The target is a DUF4325 domain-containing protein from Candidatus Nitrosocosmicus oleophilus.

Target sequence, possibly a single domain: MIAIHVIFIRDFISEDLKIKKSAATLVEKLIEDIPSNDIIIDFSNVNSITPEFVHQYLISKRKIKKEIHEVNLPSYVESIISKAQKSIKVT

Starting nanobody, numbered sequentially along the chain: QVKLQQSGGGLVQPGGSLRLSCAASESIADAILLGWYRQAPGNQRELVATITGSGATVYADSVKGRFTISRDNAKNTVYLQMNNLEPGDTAVYYCNLYKRVSEYISRSYWGQGTQVTVSS

All structures and binding changes here are computed predictions, not measurements.

The first design makes the replacements T50S/S108Y in the starting nanobody. T50, in CDR2, only grazes target I4, while S108, in CDR3, hydrogen-bonds to target N72, partly through backbone atoms. The calculation strongly disfavors the pair and finds no reliable binding arrangement. A tyrosine ring may be too bulky to preserve the close approach to N72, though T50S could also contribute. The starting nanobody remains the current lead.

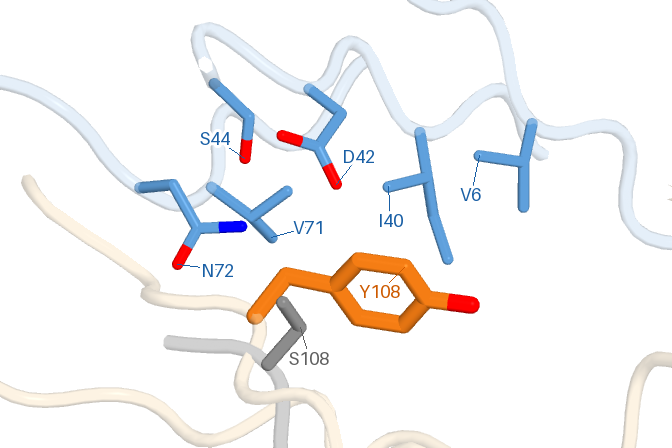
S108Y near target D42, S44, V71 and N72, with the old side chain in gray, the new one in orange and target residues in blue. These views use one predicted model apiece and draw its polar contacts as dashes; the discussion ignores those that don't recur across predictions.

Y98L/I105D changes CDR3. Y98 lies against target V6, I40, D42 and V71 and hydrogen-bonds to D42, whereas I105 just brushes target E78. This design is heavily disfavored, and its position on the target is uncertain. Leucine keeps the hydrophobic character of position 98 but lacks the flat ring and the hydroxyl. Aspartate at 105 may also repel E78, so either replacement could be responsible.

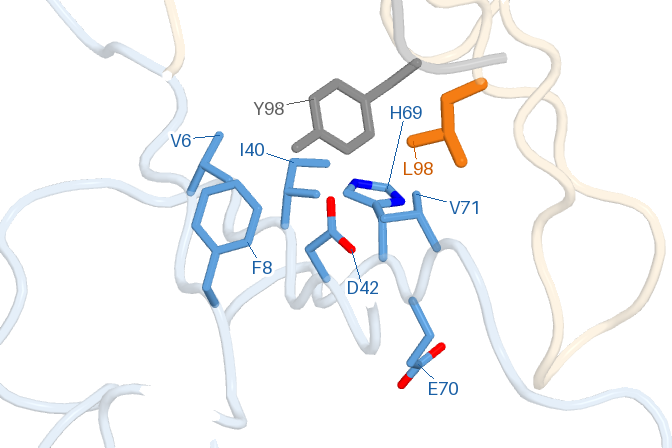
Y98L among target V6, I40, D42 and V71.

In T52A/R107N, the CDR2 threonine being replaced rests on target I4, and the CDR3 arginine forms a salt bridge with E78 on a target helix. The result is disfavored by the calculation. A52 still rests on I4, but N107 only skims target V71 and N72, and binder S106 loses its packing against V71. The missing salt bridge and the loosened neighbor are plausible causes, although the effect of T52A cannot be separated out.

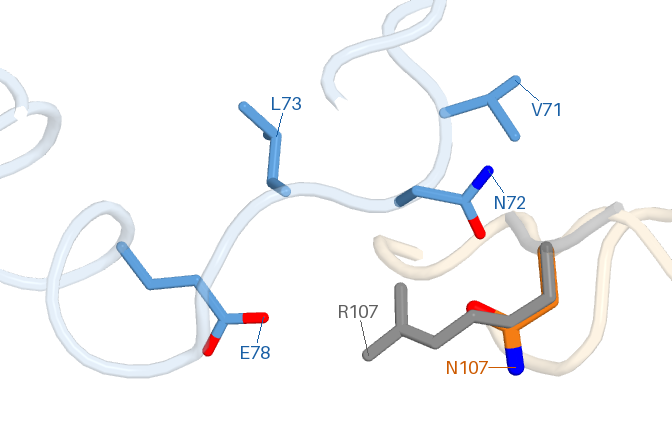
R107N with target V71, N72, L73 and E78.

Y98F/I105L removes the hydroxyl with which Y98 bonds to target D42, and reshapes the CDR3 side chain that lightly meets target E78. The calculation disfavors it by a wide margin, giving no dependable complex. Phenylalanine retains the ring, which suggests that the hydrogen bond matters beyond the packing. The accompanying change at 105 keeps that from being a firm conclusion.

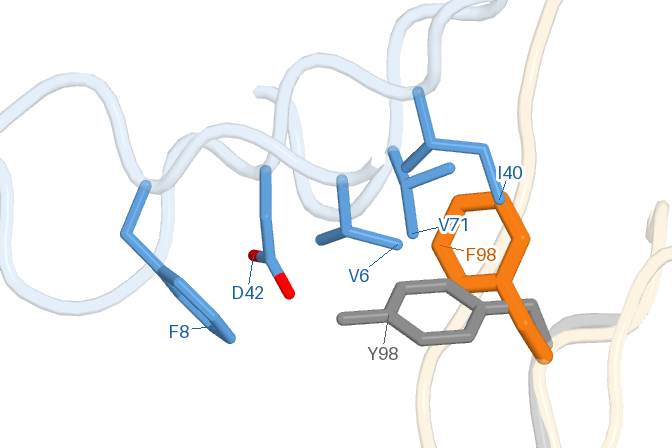
Y98F laid onto the starting design's pose, beside target V6, I40, D42 and V71.

G53S/Y104T alters a CDR2 glycine and a CDR3 tyrosine, neither in sustained contact with the target. This design is favored by the calculation and becomes the current lead, so both replacements carry forward. S53 and T104 make no lasting contact either, leaving the gain unexplained by direct interactions. An effect on loop shape is possible, since serine restricts the backbone more than glycine does and threonine tends to suit extended conformations.

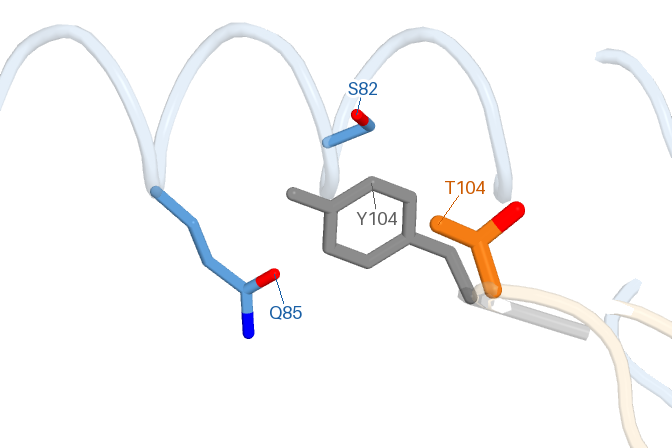
Y104T with target S82 and Q85.

On this new background comes A56G/Y98F. A56, in CDR2, sits against target M1 and I2, and Y98 still covers target V6, I40 and V71 while bonding to D42. The pair is strongly disfavored, with no trustworthy placement on the target. Glycine gives up a packing methyl group and may loosen the loop. Still, Y98F now fares poorly with different partners, which strengthens the case for its lost hydroxyl as a cause.

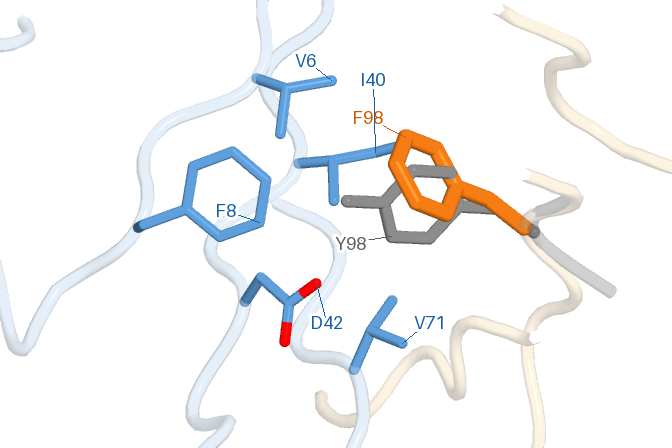
Y98F superimposed on the current lead's pose, with target V6, F8, I40, D42 and V71.

L33D/Y98H replaces residues that share target I40. L33, in CDR1, also touches target I4, while Y98 reaches target V6, V71 and D42. The calculation puts this design far behind the current lead and cannot place it with confidence. Burying aspartate against isoleucines is likely to be costly. Histidine can form hydrogen bonds, but it is shorter than tyrosine and may not reach D42.

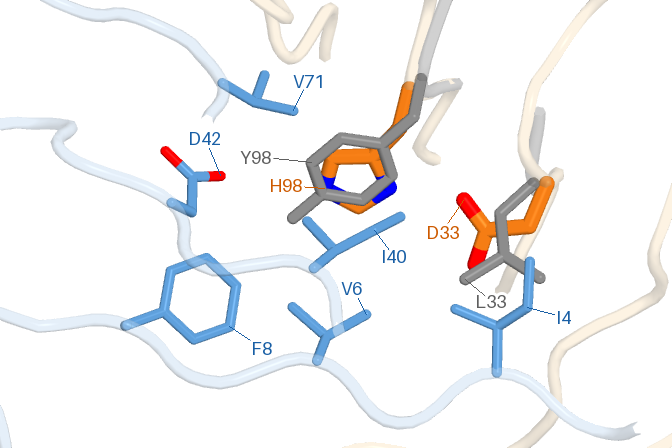
L33D/Y98H laid onto the current lead's pose, near target I4, V6, I40 and D42.

Y98L/S106R combines leucine in place of the tyrosine bonded to target D42 with a change further along CDR3. S106 nestles against target V71 and makes a backbone-to-backbone hydrogen bond with target N72. The design is sharply disfavored, and no clear binding mode emerges. Arginine has the same backbone groups, but its long side chain might hinder their close approach. The loss of Y98 could also be enough by itself.

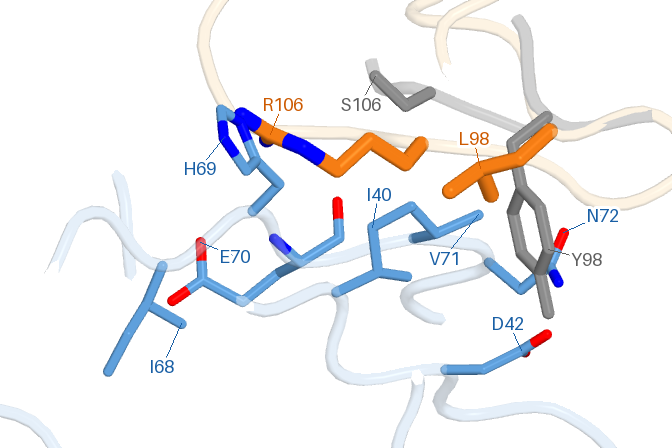
Y98L/S106R overlaid on the current lead's pose, with target I40, D42, E70, V71 and N72.

R100K/S108R also falls within CDR3. R100 has no persistent target partner, while S108 is hydrogen-bonded to target N72. Heavily disfavored by the calculation, this variant yields no contacts that can be trusted. Lysine preserves the charge at 100, so suspicion falls more on position 108, where arginine, like tyrosine earlier, may be too large. The paired change does not prove it.

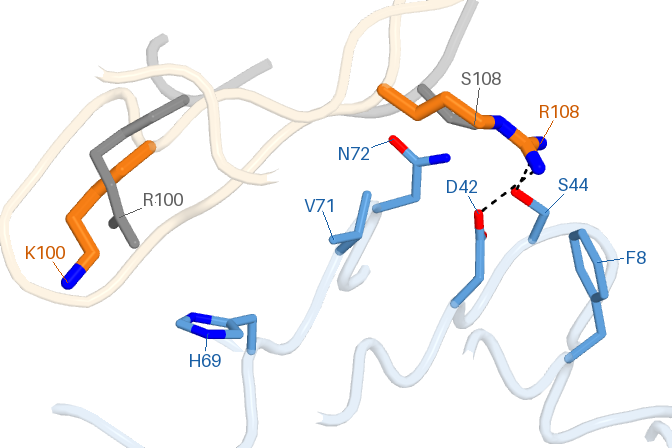
R100K/S108R with target F8, D42, S44, H69, V71 and N72.

The next design is I32L/I105S. In the current lead, I32 of CDR1 leans on target I40, and I105 of CDR3 lies against target E78. The calculation favors the pair, and it joins G53S/Y104T in the current lead. L32 now only brushes target I4, while S105 hydrogen-bonds to E78. A hydroxyl is a more natural partner for a carboxylate than a hydrocarbon is, which may explain the gain, though the contribution of I32L is unknown.

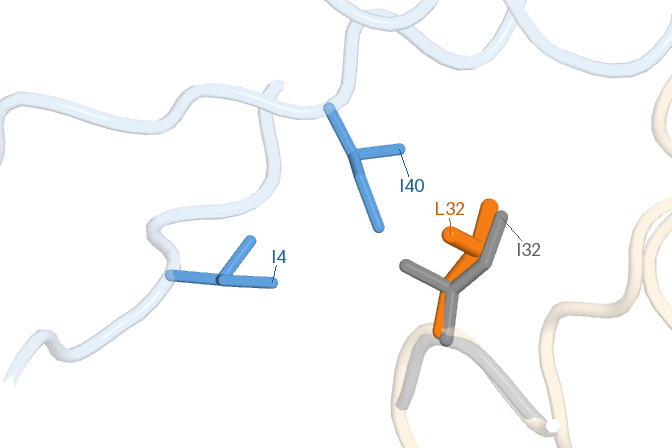
I32L beside target I4 and I40.

S106N/R107L changes adjacent CDR3 residues. S106 contacts target V71 and pairs with the backbone of target N72, and R107 at this stage hydrogen-bonds to N72. The outcome is strongly disfavored, without a well-defined complex. Leucine cannot make a side-chain hydrogen bond, and asparagine may fit less easily than serine against V71. Either could disturb the loop's alignment with the target.

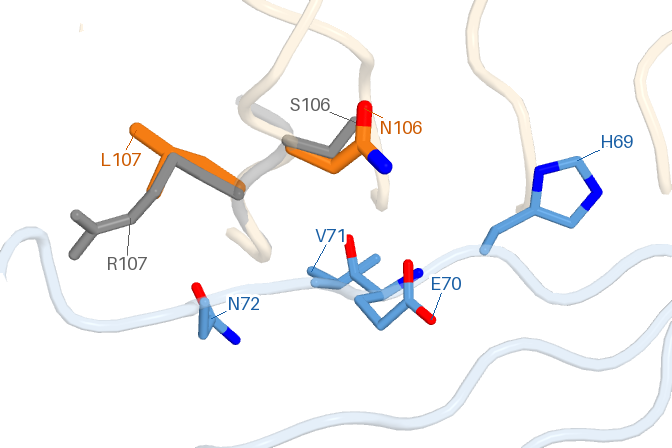
S106N/R107L laid onto the current lead's pose, alongside target H69, E70, V71 and N72.

Y98D/S108N replaces the CDR3 residues that hydrogen-bond to target D42 and N72, respectively. By the calculation it is disfavored to a large degree, and its binding geometry is unresolved. Aspartate removes the ring that covers target V6, I40 and V71 and would bring a negative charge toward D42. Asparagine keeps position 108 polar, but like the other replacements tried there it is larger than serine.

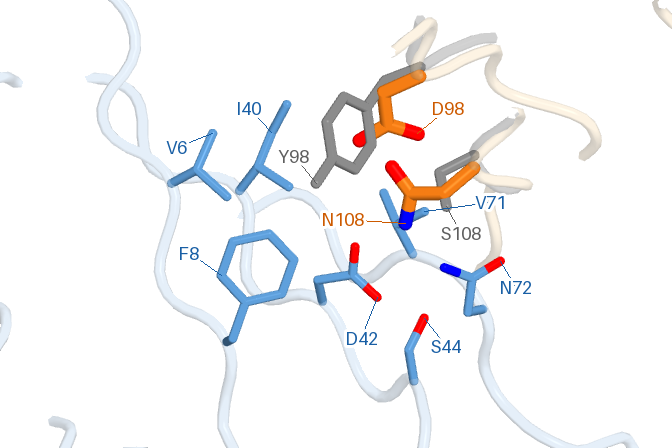
Y98D/S108N superimposed on the current lead's pose, near target V6, I40, D42, V71 and N72.

L33N/A56W changes the CDR1 leucine resting on target I4 and I40 and the CDR2 alanine touching target M1. The calculation strongly disfavors this design and offers no credible docked structure. Asparagine is neutral, so if position 33 is responsible, the loss of a fitted hydrophobic side chain may be enough without any added charge. Tryptophan could separately crowd the start of the target chain.

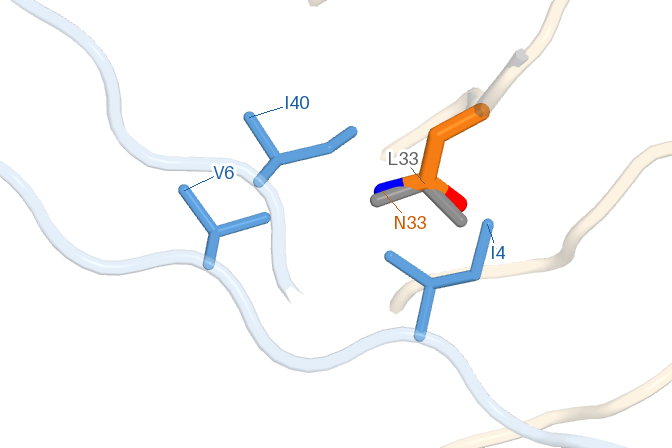
L33N overlaid on the current lead's pose, with target I4, V6 and I40.

L33M/V58Y offers target I4 and I40 a methionine in place of leucine, and enlarges a CDR2 valine that only skims target A3 and I4. It is heavily disfavored, with the nanobody's placement left in doubt. Hydrophobicity alone may not suffice at 33, since methionine is more flexible than leucine and lacks its branched shape. Alternatively, there may be no room for a ring at 58.

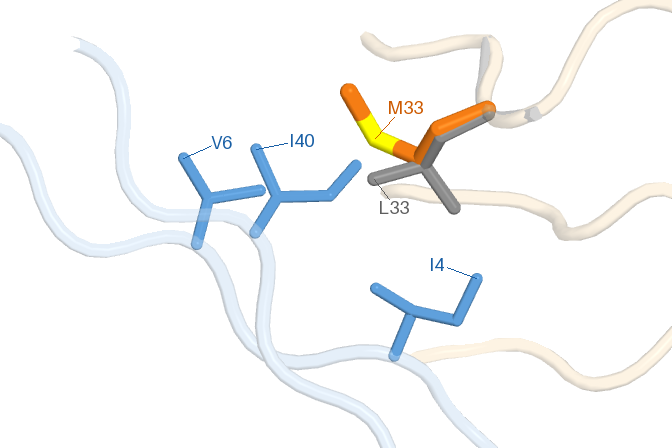
L33M laid onto the current lead's pose, facing target I4, V6 and I40.

L33S/G55S puts serine both at the CDR1 contact with target I4 and I40 and at a CDR2 glycine that grazes target M1. The calculation disfavors the combination by a large margin, and no reliable interface is predicted. Serine is probably too small and polar to cover the isoleucines. The CDR2 turn may also depend on backbone angles that glycine adopts more readily.

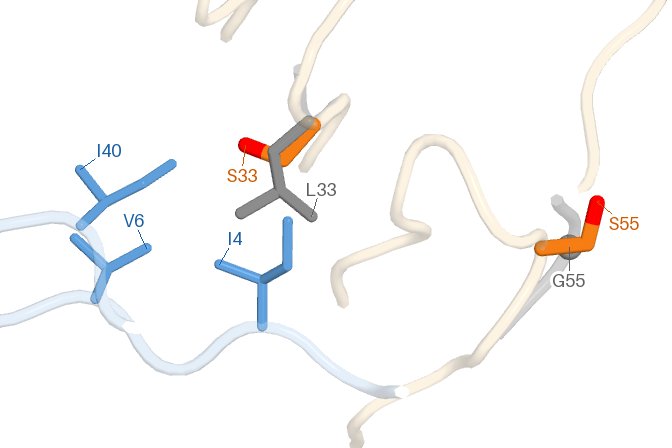
L33S/G55S superimposed on the current lead's pose, with target I4, V6 and I40.

In T57L/Y98L, the CDR2 threonine has only a glancing contact with target A3, while the CDR3 tyrosine spans target V6, I40, D42 and V71. This design is sharply disfavored and has no convincing bound arrangement. Y98L gives the same result with each partner tried, so losing the ring and its bond to D42 is the simplest reading, though T57L is not cleared.

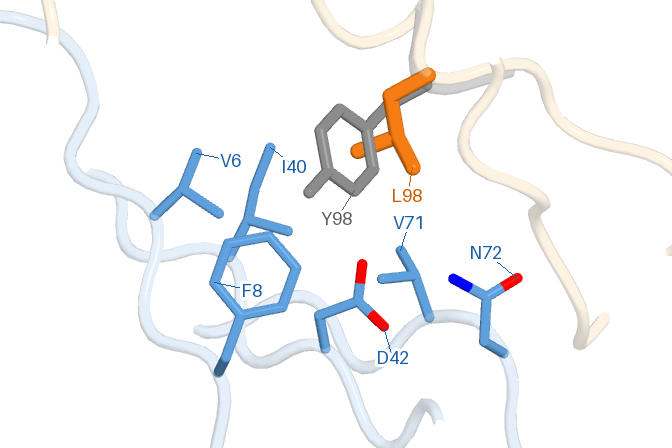
Y98L with target V6, F8, I40, D42, V71 and N72.

T52Q/Y98K lengthens the CDR2 residue lying on target I4 and puts a positive charge where Y98 bonds to target D42. The calculation strongly disfavors it, leaving the new contacts undetermined. Lysine could in principle pair with D42, but its flexible chain is probably a poor substitute for a ring over target V6, I40 and V71. Glutamine may also fit less well against I4.

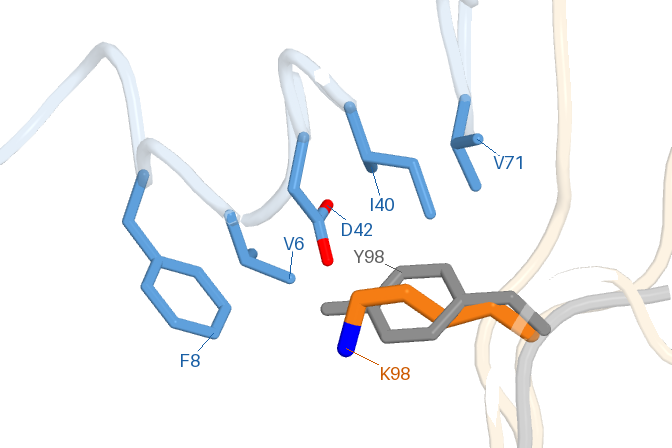
Y98K overlaid on the current lead's pose, near target V6, I40, D42 and V71.

A56S/V58N makes CDR2 more polar. A56 rests against target M1, and V58 lightly touches target A3 and I4. The design is favored by the calculation and becomes the current lead. S56 has only a faint contact with A3, while N58 settles against target I2. Small polar side chains may suit this probably exposed edge of the interface, but no new hydrogen bond appears, and neither replacement can take the credit alone.

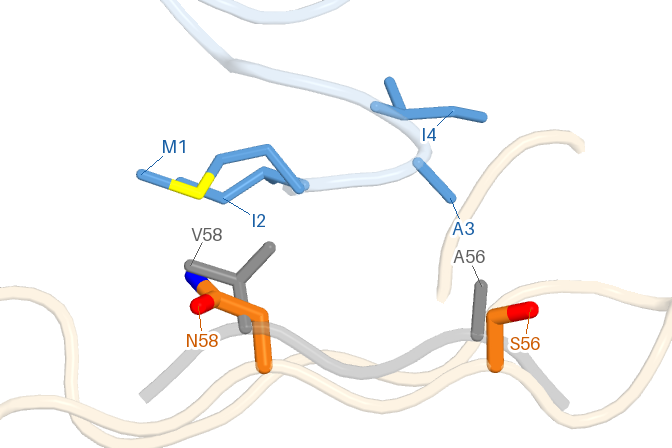
A56S/V58N beside target M1, I2, A3 and I4.

This design is the best overall. It carries I32L/G53S/A56S/V58N/Y104T/I105S and is strongly favored over the starting nanobody, with moderate confidence in its predicted interface.

Final sequence: QVKLQQSGGGLVQPGGSLRLSCAASESIADALLLGWYRQAPGNQRELVATITSSGSTNYADSVKGRFTISRDNAKNTVYLQMNNLEPGDTAVYYCNLYKRVSETSSRSYWGQGTQVTVSS

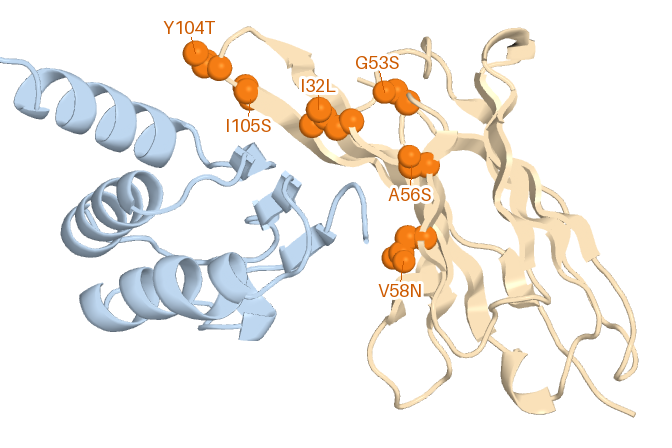
The whole final complex, with the target in pale blue, the binder in pale orange and side chains that differ from the start as orange spheres.

The predictions favor a binder that covers the target's hydrophobic strand surface while satisfying the polar groups beside it. Binder Y98 does both, with its ring on target V6, I40 and V71 and its hydroxyl at D42. Binder L33 supplies a branched hydrophobic side chain for target I4 and I40, binder T52 adds to the I4 contact, and the framework aromatics Y37 and W110 meet target F8. In CDR3, the small serines at 106 and 108 hold the loop against target V71 and N72, partly through backbone hydrogen bonds.

The predicted gains come around this core, mostly with small polar residues, including binder S105 bonded to target E78 and binder N58 against target I2. The initial salt bridge from binder R107 to E78 is absent from the final interface, so it does not appear essential. The calculations argue against replacing Y98 or L33, even with similar residues, and against enlarging S106 or S108. Because every design changes a pair of residues, these preferences are inferences, firmest at 98 and 33, where the same outcome recurs with many different partners.